# An antibody Fv against CheW

The target was CheW from a Spirochaetota bacterium, an adaptor protein of bacterial chemotaxis. Its site combined hydrophobic residues from several strands and a helix with a polar, charged rim. All the structures and outcomes described here came from prediction, and none was measured in an experiment.

Target: MSQRINSATIEKEENLKQIIGFKIKDEEYGLEILKVNEVIRIKEITKLPKAPDFVKGVINLRGDVIPIIDLREKFGIPGDKYSETKRVIIVEVEGRSMGIIVDSVSHVIRIAESQIDTSPFLGGISKEYISGVIKFDERLIVLLNIDKILTTEEKIEMDKIQYSNTKN

Starting Fv: VH: QVQLVQSGAEVKKPGSSVKVSCKASGGTFIDLAISWVRQAPGQGLEWMGRIVIIYGFTNYAQKFQGRVTITADESTSTAYMELSSLRSEDTAVYYCASSSRDYTLGPGPFDIWGQGTMVTVSS VL: DIQMTQSPSSLSASVGDRVTITCRASQGKYSYVAWYQQKPGKAPKLLIYDASKLQTGVPSRFSGSGSGTDFTFTISSLQPEDIATYYCQQSNLQLWTFGGGTKVEIK

Co-folded model of the target and the binder:
Amino acid sequence: MSQRINSATIEKEENLKQIIGFKIKDEEYGLEILKVNEVIRIKEITKLPKAPDFVKGVINLRGDVIPIIDLREKFGIPGDKYSETKRVIIVEVEGRSMGIIVDSVSHVIRIAESQIDTSPFLGGISKEYISGVIKFDERLIVLLNIDKILTTEEKIEMDKIQYSNTKN
Amino acid sequence: QVQLVQSGAEVKKPGSSVKVSCKASGGTFIDLAISWVRQAPGQGLEWMGRIVIIYGFTNYAQKFQGRVTITADESTSTAYMELSSLRSEDTAVYYCASSSRDYTLGPGPFDIWGQGTMVTVSS
Amino acid sequence: DIQMTQSPSSLSASVGDRVTITCRASQGKYSYVAWYQQKPGKAPKLLIYDASKLQTGVPSRFSGSGSGTDFTFTISSLQPEDIATYYCQQSNLQLWTFGGGTKVEIK
């Protein structure tokens, strides 16, 4: 990512989406940044007994109890090594806060809606939580639909966790 | 420890643009988030927008969407706020502000302020 | 954007009085509220953050409380140097909003 865009290009960018990129293992993913509340360093995660496998636990963020999702478990990706580049992306899904552990976070890119390829034949993967694929410079970025990462059943389980822990 | 020093006062005509600078020192620039806040004479404080430098993320208050652009130059440790299509109502002191707390994209309070830049818009 | 309703818009009190200023957010999920003091010709000064935490170097007569949508700022014993305008501020989803301000004077 080399250049800052000057003011003369603002009018051409009015329809652009801001995408924050992140890695899980060797693959790059993206989220619309307006769905992101904050990006934090890994905090000590309190494990919950009998939580679903994709739930890493919870953290206390300024008095709020935030459940932490392990996308490696959700996507079936092996390996879970500690790294100082790991971050937690705090997102809001249907009025709920949750955190997503990622291996690293990259600079925001600005892309037009037309740059998103919504027909993901490559690799034979078509999932509800994938909004499309972005080719940006030499990068291939899988755009996630944060609202679809959890199934309806999983959202119900997350509500039980969050309701139980926010009664403090 | 982080200090913010702004460019000097400006007098502008309606319809023109103004670009105010905010130079940071005493810390690591890429770790900063710089907000812009204005205050018209005798009026309250008004948040305009913010840049989170490490991620290049910008967000603007709805009132200023389409007229304000916030940028940063890492080589000079300077953030900029440009306001276009100026009107007399844009006459105000413009502040840059930041937080000394270690966070990115977070809701940090503004405990670091520039000295303010008076921008006067008159015909 | 979230609206912040601050009241009163002004008040006058005697030295030693307890002063209370309130802010109500149009929506609220979290307690990301700050309070600032501003004297004429100067930049605002942070007093309280995260609704109730006292900023370093700020006298203990200043305090804040509240959650959800309703927040209160208190000066337990007003001093002459507290003549200023006070502002609340909330942040949510990368947006910051200030209240309208409260001008505090000594009578």

Numbering runs sequentially along each chain. Antibody residues carry a VH or VL prefix, and residues without one belong to the target. Each mutant was built on, and compared with, the best design up to that point, called the reference.

At the start, CDR-H2 lay against I20, I33 and V108, CDR-H3 ran along the stretch from E38 to R41, and VL faced R62, D64 and E92.

## CDR-H3 beside target V39

The first change was VH L105M, at a leucine that rested against I33, E38 and V39. The modelled interface improved, and this mutant became the reference. Methionine kept I33 and V39, exchanged E38 for V36 and formed a main-chain hydrogen bond with V39. Its unbranched, flexible side chain probably fitted this hydrophobic patch while letting the two backbones pair.

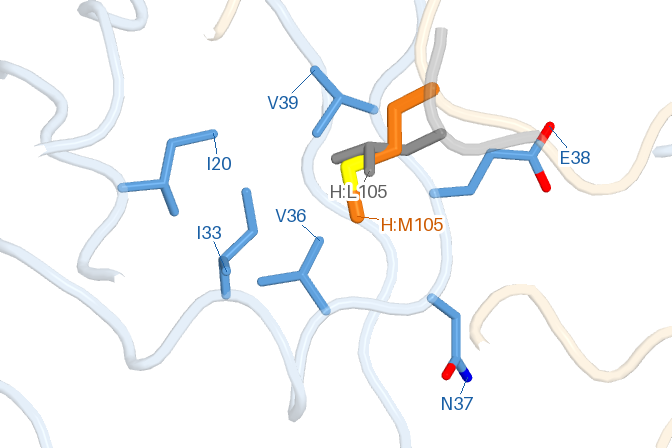
VH L105M is shown near I33, V36, E38 and V39, with the old side chain in gray, the new one in orange and target residues in blue. These views use one predicted model apiece and draw its polar contacts as dashes; the description keeps to bonds found in a majority of the models.

VH T104I replaced a threonine that hydrogen-bonded to the backbone of V39. The change was predicted to be tolerated, with no clear gain, and the reference stood. Isoleucine lay against V39, I40, R41 and R87, so added packing may have roughly repaid the lost hydrogen bond.

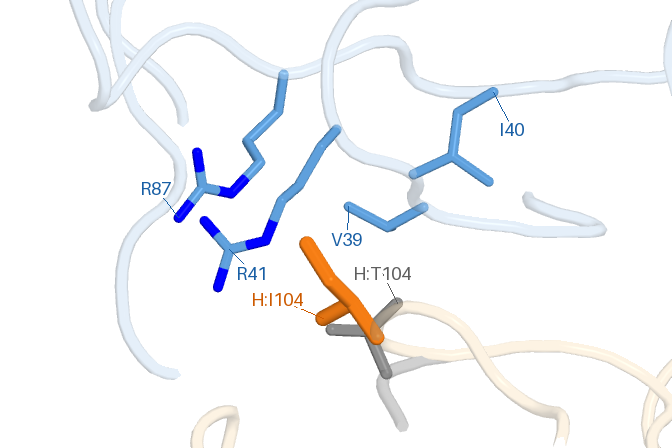
VH T104I is shown with V39, I40, R41 and R87.

## CDR-H2, CDR-L3 and the tip of CDR-H3

VH F57W enlarged a ring that sat on Q18, I33 and L34. The modelled interface deteriorated sharply. The Fv shifted its pose, tryptophan settled on I33 and V108, and VH Y55 lost I20, V39 and its main-chain bond to V108. The indole was probably too bulky to fit without displacing the loop.

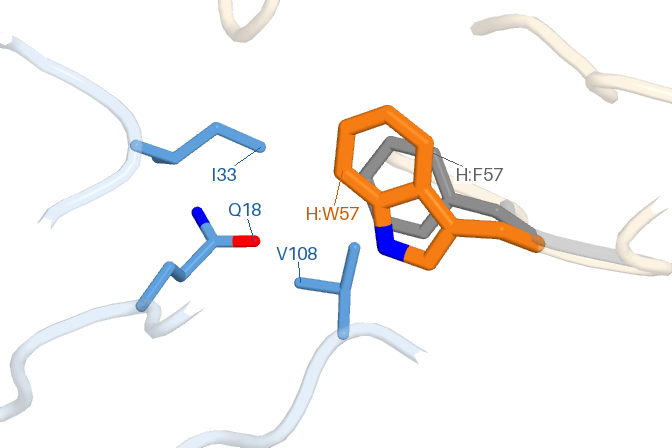
VH F57W is shown with Q18, I33 and V108, with the old binder laid onto the new pose.

In VL L93K, the original leucine only grazed N37. This change was computed to be favorable and was carried forward. Lysine formed a salt bridge with E92, apparently putting an underused position to work with a side chain long enough to reach the acidic rim.

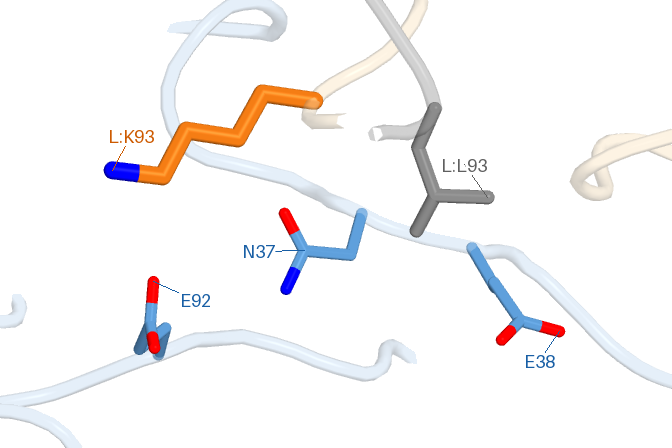
VL L93K is shown with N37, E38 and E92.

Next came VH Y103Q+T104I, where the tyrosine had leaned on I40 and the threonine had bonded to the V39 backbone. The pair was predicted to be advantageous and entered the reference. Glutamine kept the I40 contact and added a hydrogen bond to the R41 backbone, while isoleucine covered V39, R41 and R87. Since VH T104I had earlier been neutral, the glutamine or the combination may have mattered, but VH Y103Q was never tested alone.

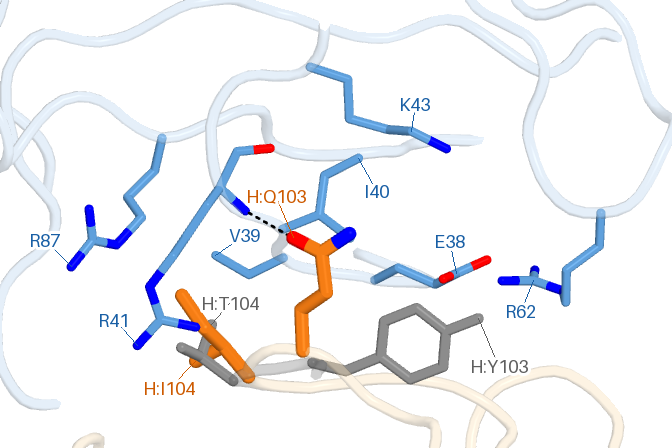
VH Y103Q+T104I is shown with V39, I40, R41 and R87 among the surrounding target residues.

## The surface spanning target I33, V39 and V108

VH Y55P removed a tyrosine that nestled against I20, V39 and V105 and paired its backbone with V108. The change was predicted to be severely damaging. Proline retained the main-chain bond but touched only H107 and V108. The likely cost was the vacated hydrophobic patch, perhaps compounded by proline's constraint on the loop.

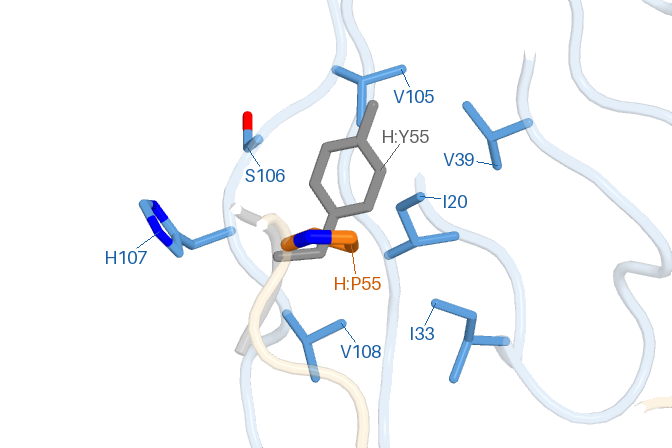
VH Y55P is shown with I20, V39, V105, H107 and V108.

VH I104W put a large aromatic where isoleucine had met V39, R41 and R87. It was computed to be unfavorable. Tryptophan touched I40, R41 and R87 but left V39, and a salt bridge between VH D31 and R41 disappeared. The ring may have crowded the arginine.

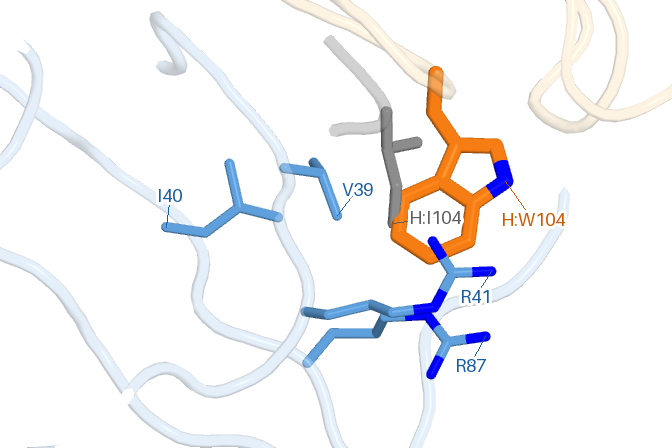
VH I104W is shown with V39, I40, R41 and R87.

With VH Y55T, a small polar residue replaced the ring lying on I20, V39 and V105. The modelled interface deteriorated, though less than with proline. Threonine preserved the backbone pairing with V108 but none of the packing, while VH F57 lost L34 and VH M105 lost I33. The main-chain bond alone seemed insufficient here.

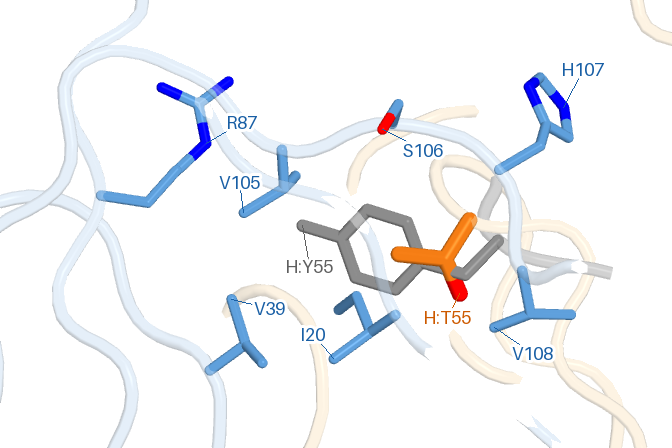
VH Y55T is shown with I20, V39, V105 and V108.

VH Y55W + VL D50N changed the same tyrosine along with an aspartate at the fringe of R62. The mutant was computed to be strongly unfavorable. Tryptophan still reached I20, V39 and V105 and now lay on V108, but the main-chain bond was gone, and VH Q103 lost I40 and R41. Asparagine rested against R62. An oversized ring and the removal of negative charge near an arginine were both plausible causes, which this mutant could not separate.

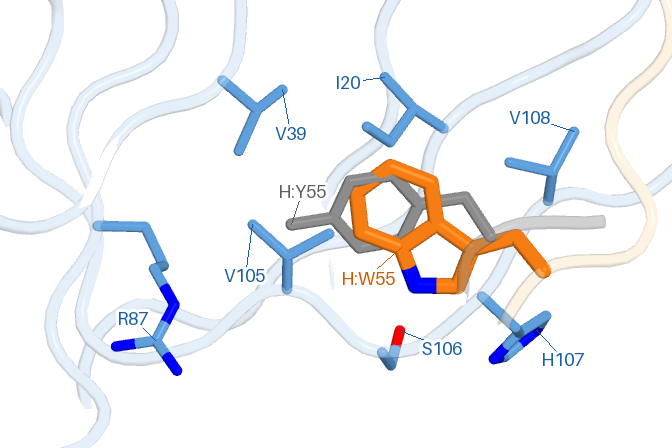
VH Y55W is shown with I20, V39, V105 and V108.

VH I104P again replaced the isoleucine that contacted V39, R41 and R87. The modelled interface held about level, and isoleucine was retained. Proline sat on V39 and I40, while VH Q103 lost its contacts with I40 and R41, suggesting that these were not indispensable. Threonine, isoleucine and proline all being acceptable, the position seemed to care more about modest size than exact chemistry.

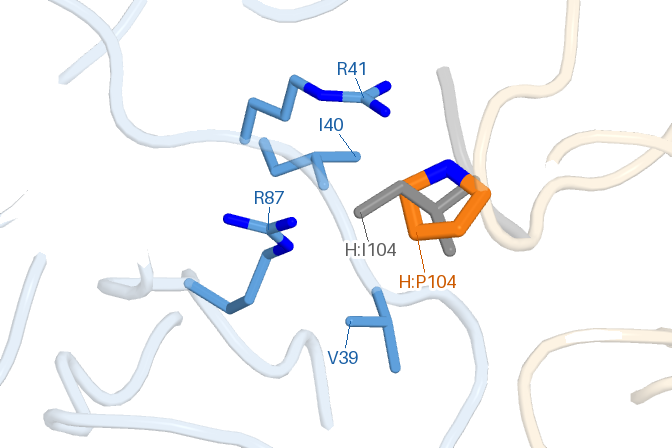
VH I104P is shown with V39, I40, R41 and R87.

VH M105L restored the original leucine in place of the methionine touching I33, V36 and V39. This reversion was predicted to be highly damaging. Leucine kept the main-chain bond to V39 and lay against E38 and V39, but reached neither I33 nor V36. VH Q103 also lost its contacts, and VH P107 left R62. Methionine's advantage therefore probably came from the fit of its side chain more than from the backbone bond.

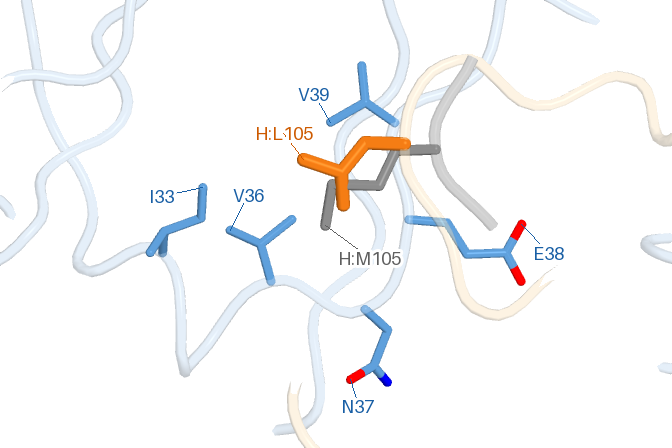
VH M105L is shown with I33, V36, E38 and V39.

VH F57I exchanged the ring on Q18, I33 and L34 for a branched aliphatic group. It was predicted to be tolerated but did not displace the reference. Isoleucine contacted I33 and V108, and VH Y55 slipped off I20. Aromaticity appeared unnecessary, provided a side chain of moderate size covered I33.

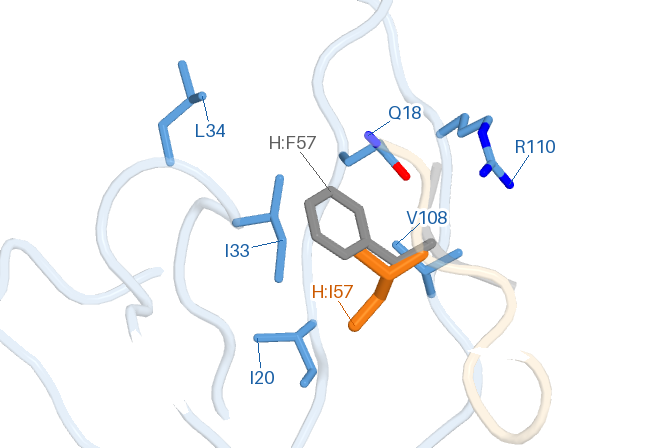
VH F57I is shown with Q18, I33, L34 and V108.

## The rim around target R62 and the flanks of CDR-H2

VH G106R + VL Q94M altered a glycine that skimmed N37 and E38 and a glutamine hydrogen-bonded to the V36 backbone. The modelled interface deteriorated greatly. Arginine lay against E38 but brought its positive charge close to R62, and methionine touched V36 and N37 without the hydrogen bond. VH D31 also lost its salt bridge with R41. Repulsion, lost glycine flexibility and the missing polar contacts could each have contributed.

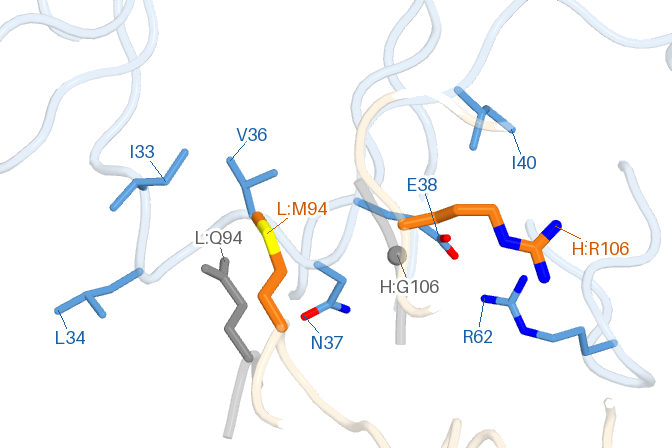
VH G106R + VL Q94M is shown with V36, N37, E38 and R62.

VL Y32R replaced a tyrosine that both lay against R62 and hydrogen-bonded to it. The change was computed to be neutral and was not kept. The new arginine also approached R62, but it formed a salt bridge with D64, which may have offset the repulsion and the lost tyrosine contacts.

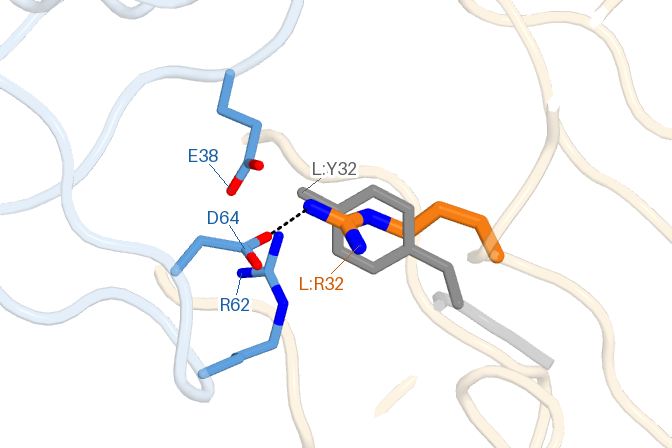
VL Y32R is shown with E38, R62 and D64.

VH F57Y added a hydroxyl to the ring resting on Q18, I33 and L34. The modelled interface was essentially no better or worse, so phenylalanine stayed. Tyrosine touched Q18, I33 and V108, again covering I33 without tryptophan's bulk. Hydrogen bonds from the VH G56 and VH T58 backbones to R110 and Q18 were lost, as was the VL K93 salt bridge, and the contacts did not explain why this cost so little.

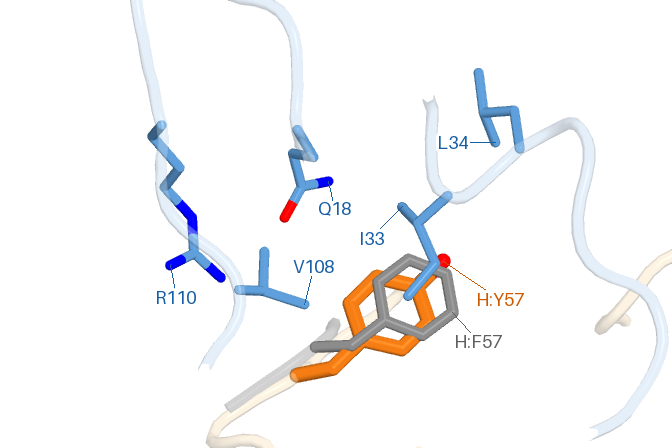
VH F57Y is shown with Q18, I33, L34 and V108.

VH I54L+P107L changed an isoleucine that just brushed H107 and a proline seated against E38 and R62. The pair was computed to be unfavorable. VH L54 remained marginal to H107, while VH L107 left R62 and only skirted N37 and E38. Losing proline's packing and rigidity was the likelier cause, although neither change was tested alone.

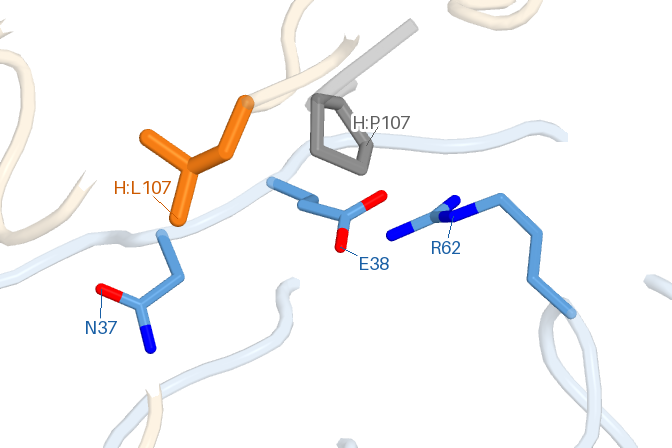
VH P107L is shown with N37, E38 and R62.

## The assembled interface

The best design carried VH Y103Q+T104I+L105M and VL L93K. Its modelled interface was far better than the starting one and was predicted with confidence.

Final Fv: VH: QVQLVQSGAEVKKPGSSVKVSCKASGGTFIDLAISWVRQAPGQGLEWMGRIVIIYGFTNYAQKFQGRVTITADESTSTAYMELSSLRSEDTAVYYCASSSRDQIMGPGPFDIWGQGTMVTVSS VL: DIQMTQSPSSLSASVGDRVTITCRASQGKYSYVAWYQQKPGKAPKLLIYDASKLQTGVPSRFSGSGSGTDFTFTISSLQPEDIATYYCQQSNKQLWTFGGGTKVEIK

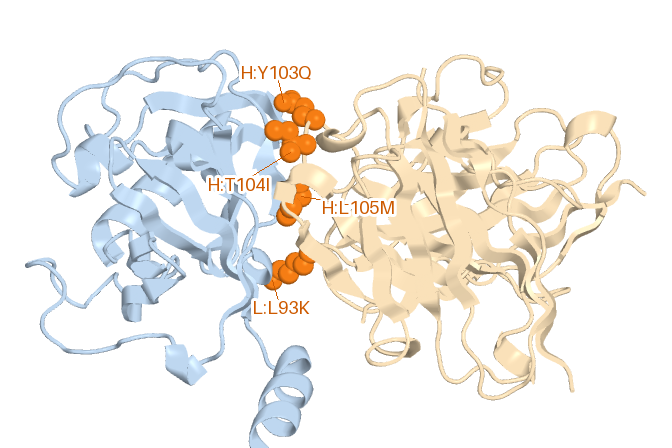
The whole final complex is shown with the target in pale blue, the binder in pale orange and the side chains that differ from the start as orange spheres.

The predictions favored a hydrophobic center filled by side chains of the right shape. Tyrosine at VH 55 covered I20, V39 and V105 while pairing its backbone with V108, and methionine at VH 105 reached I33, V36 and V39. VH 57 accepted phenylalanine, tyrosine or isoleucine over I33, and VH 104 accepted several compact residues beside V39.

At the rim, the models favored lysine at VL 93 facing E92 and, together with isoleucine at VH 104, glutamine at VH 103 beside the R41 backbone. With less certainty, they supported keeping VH G106, VH P107 and VL Q94. They argued against tryptophan at VH 57 or VH 104, small residues at VH 55, leucine at VH 105 and, tentatively, a positive charge near R62 without a compensating salt bridge.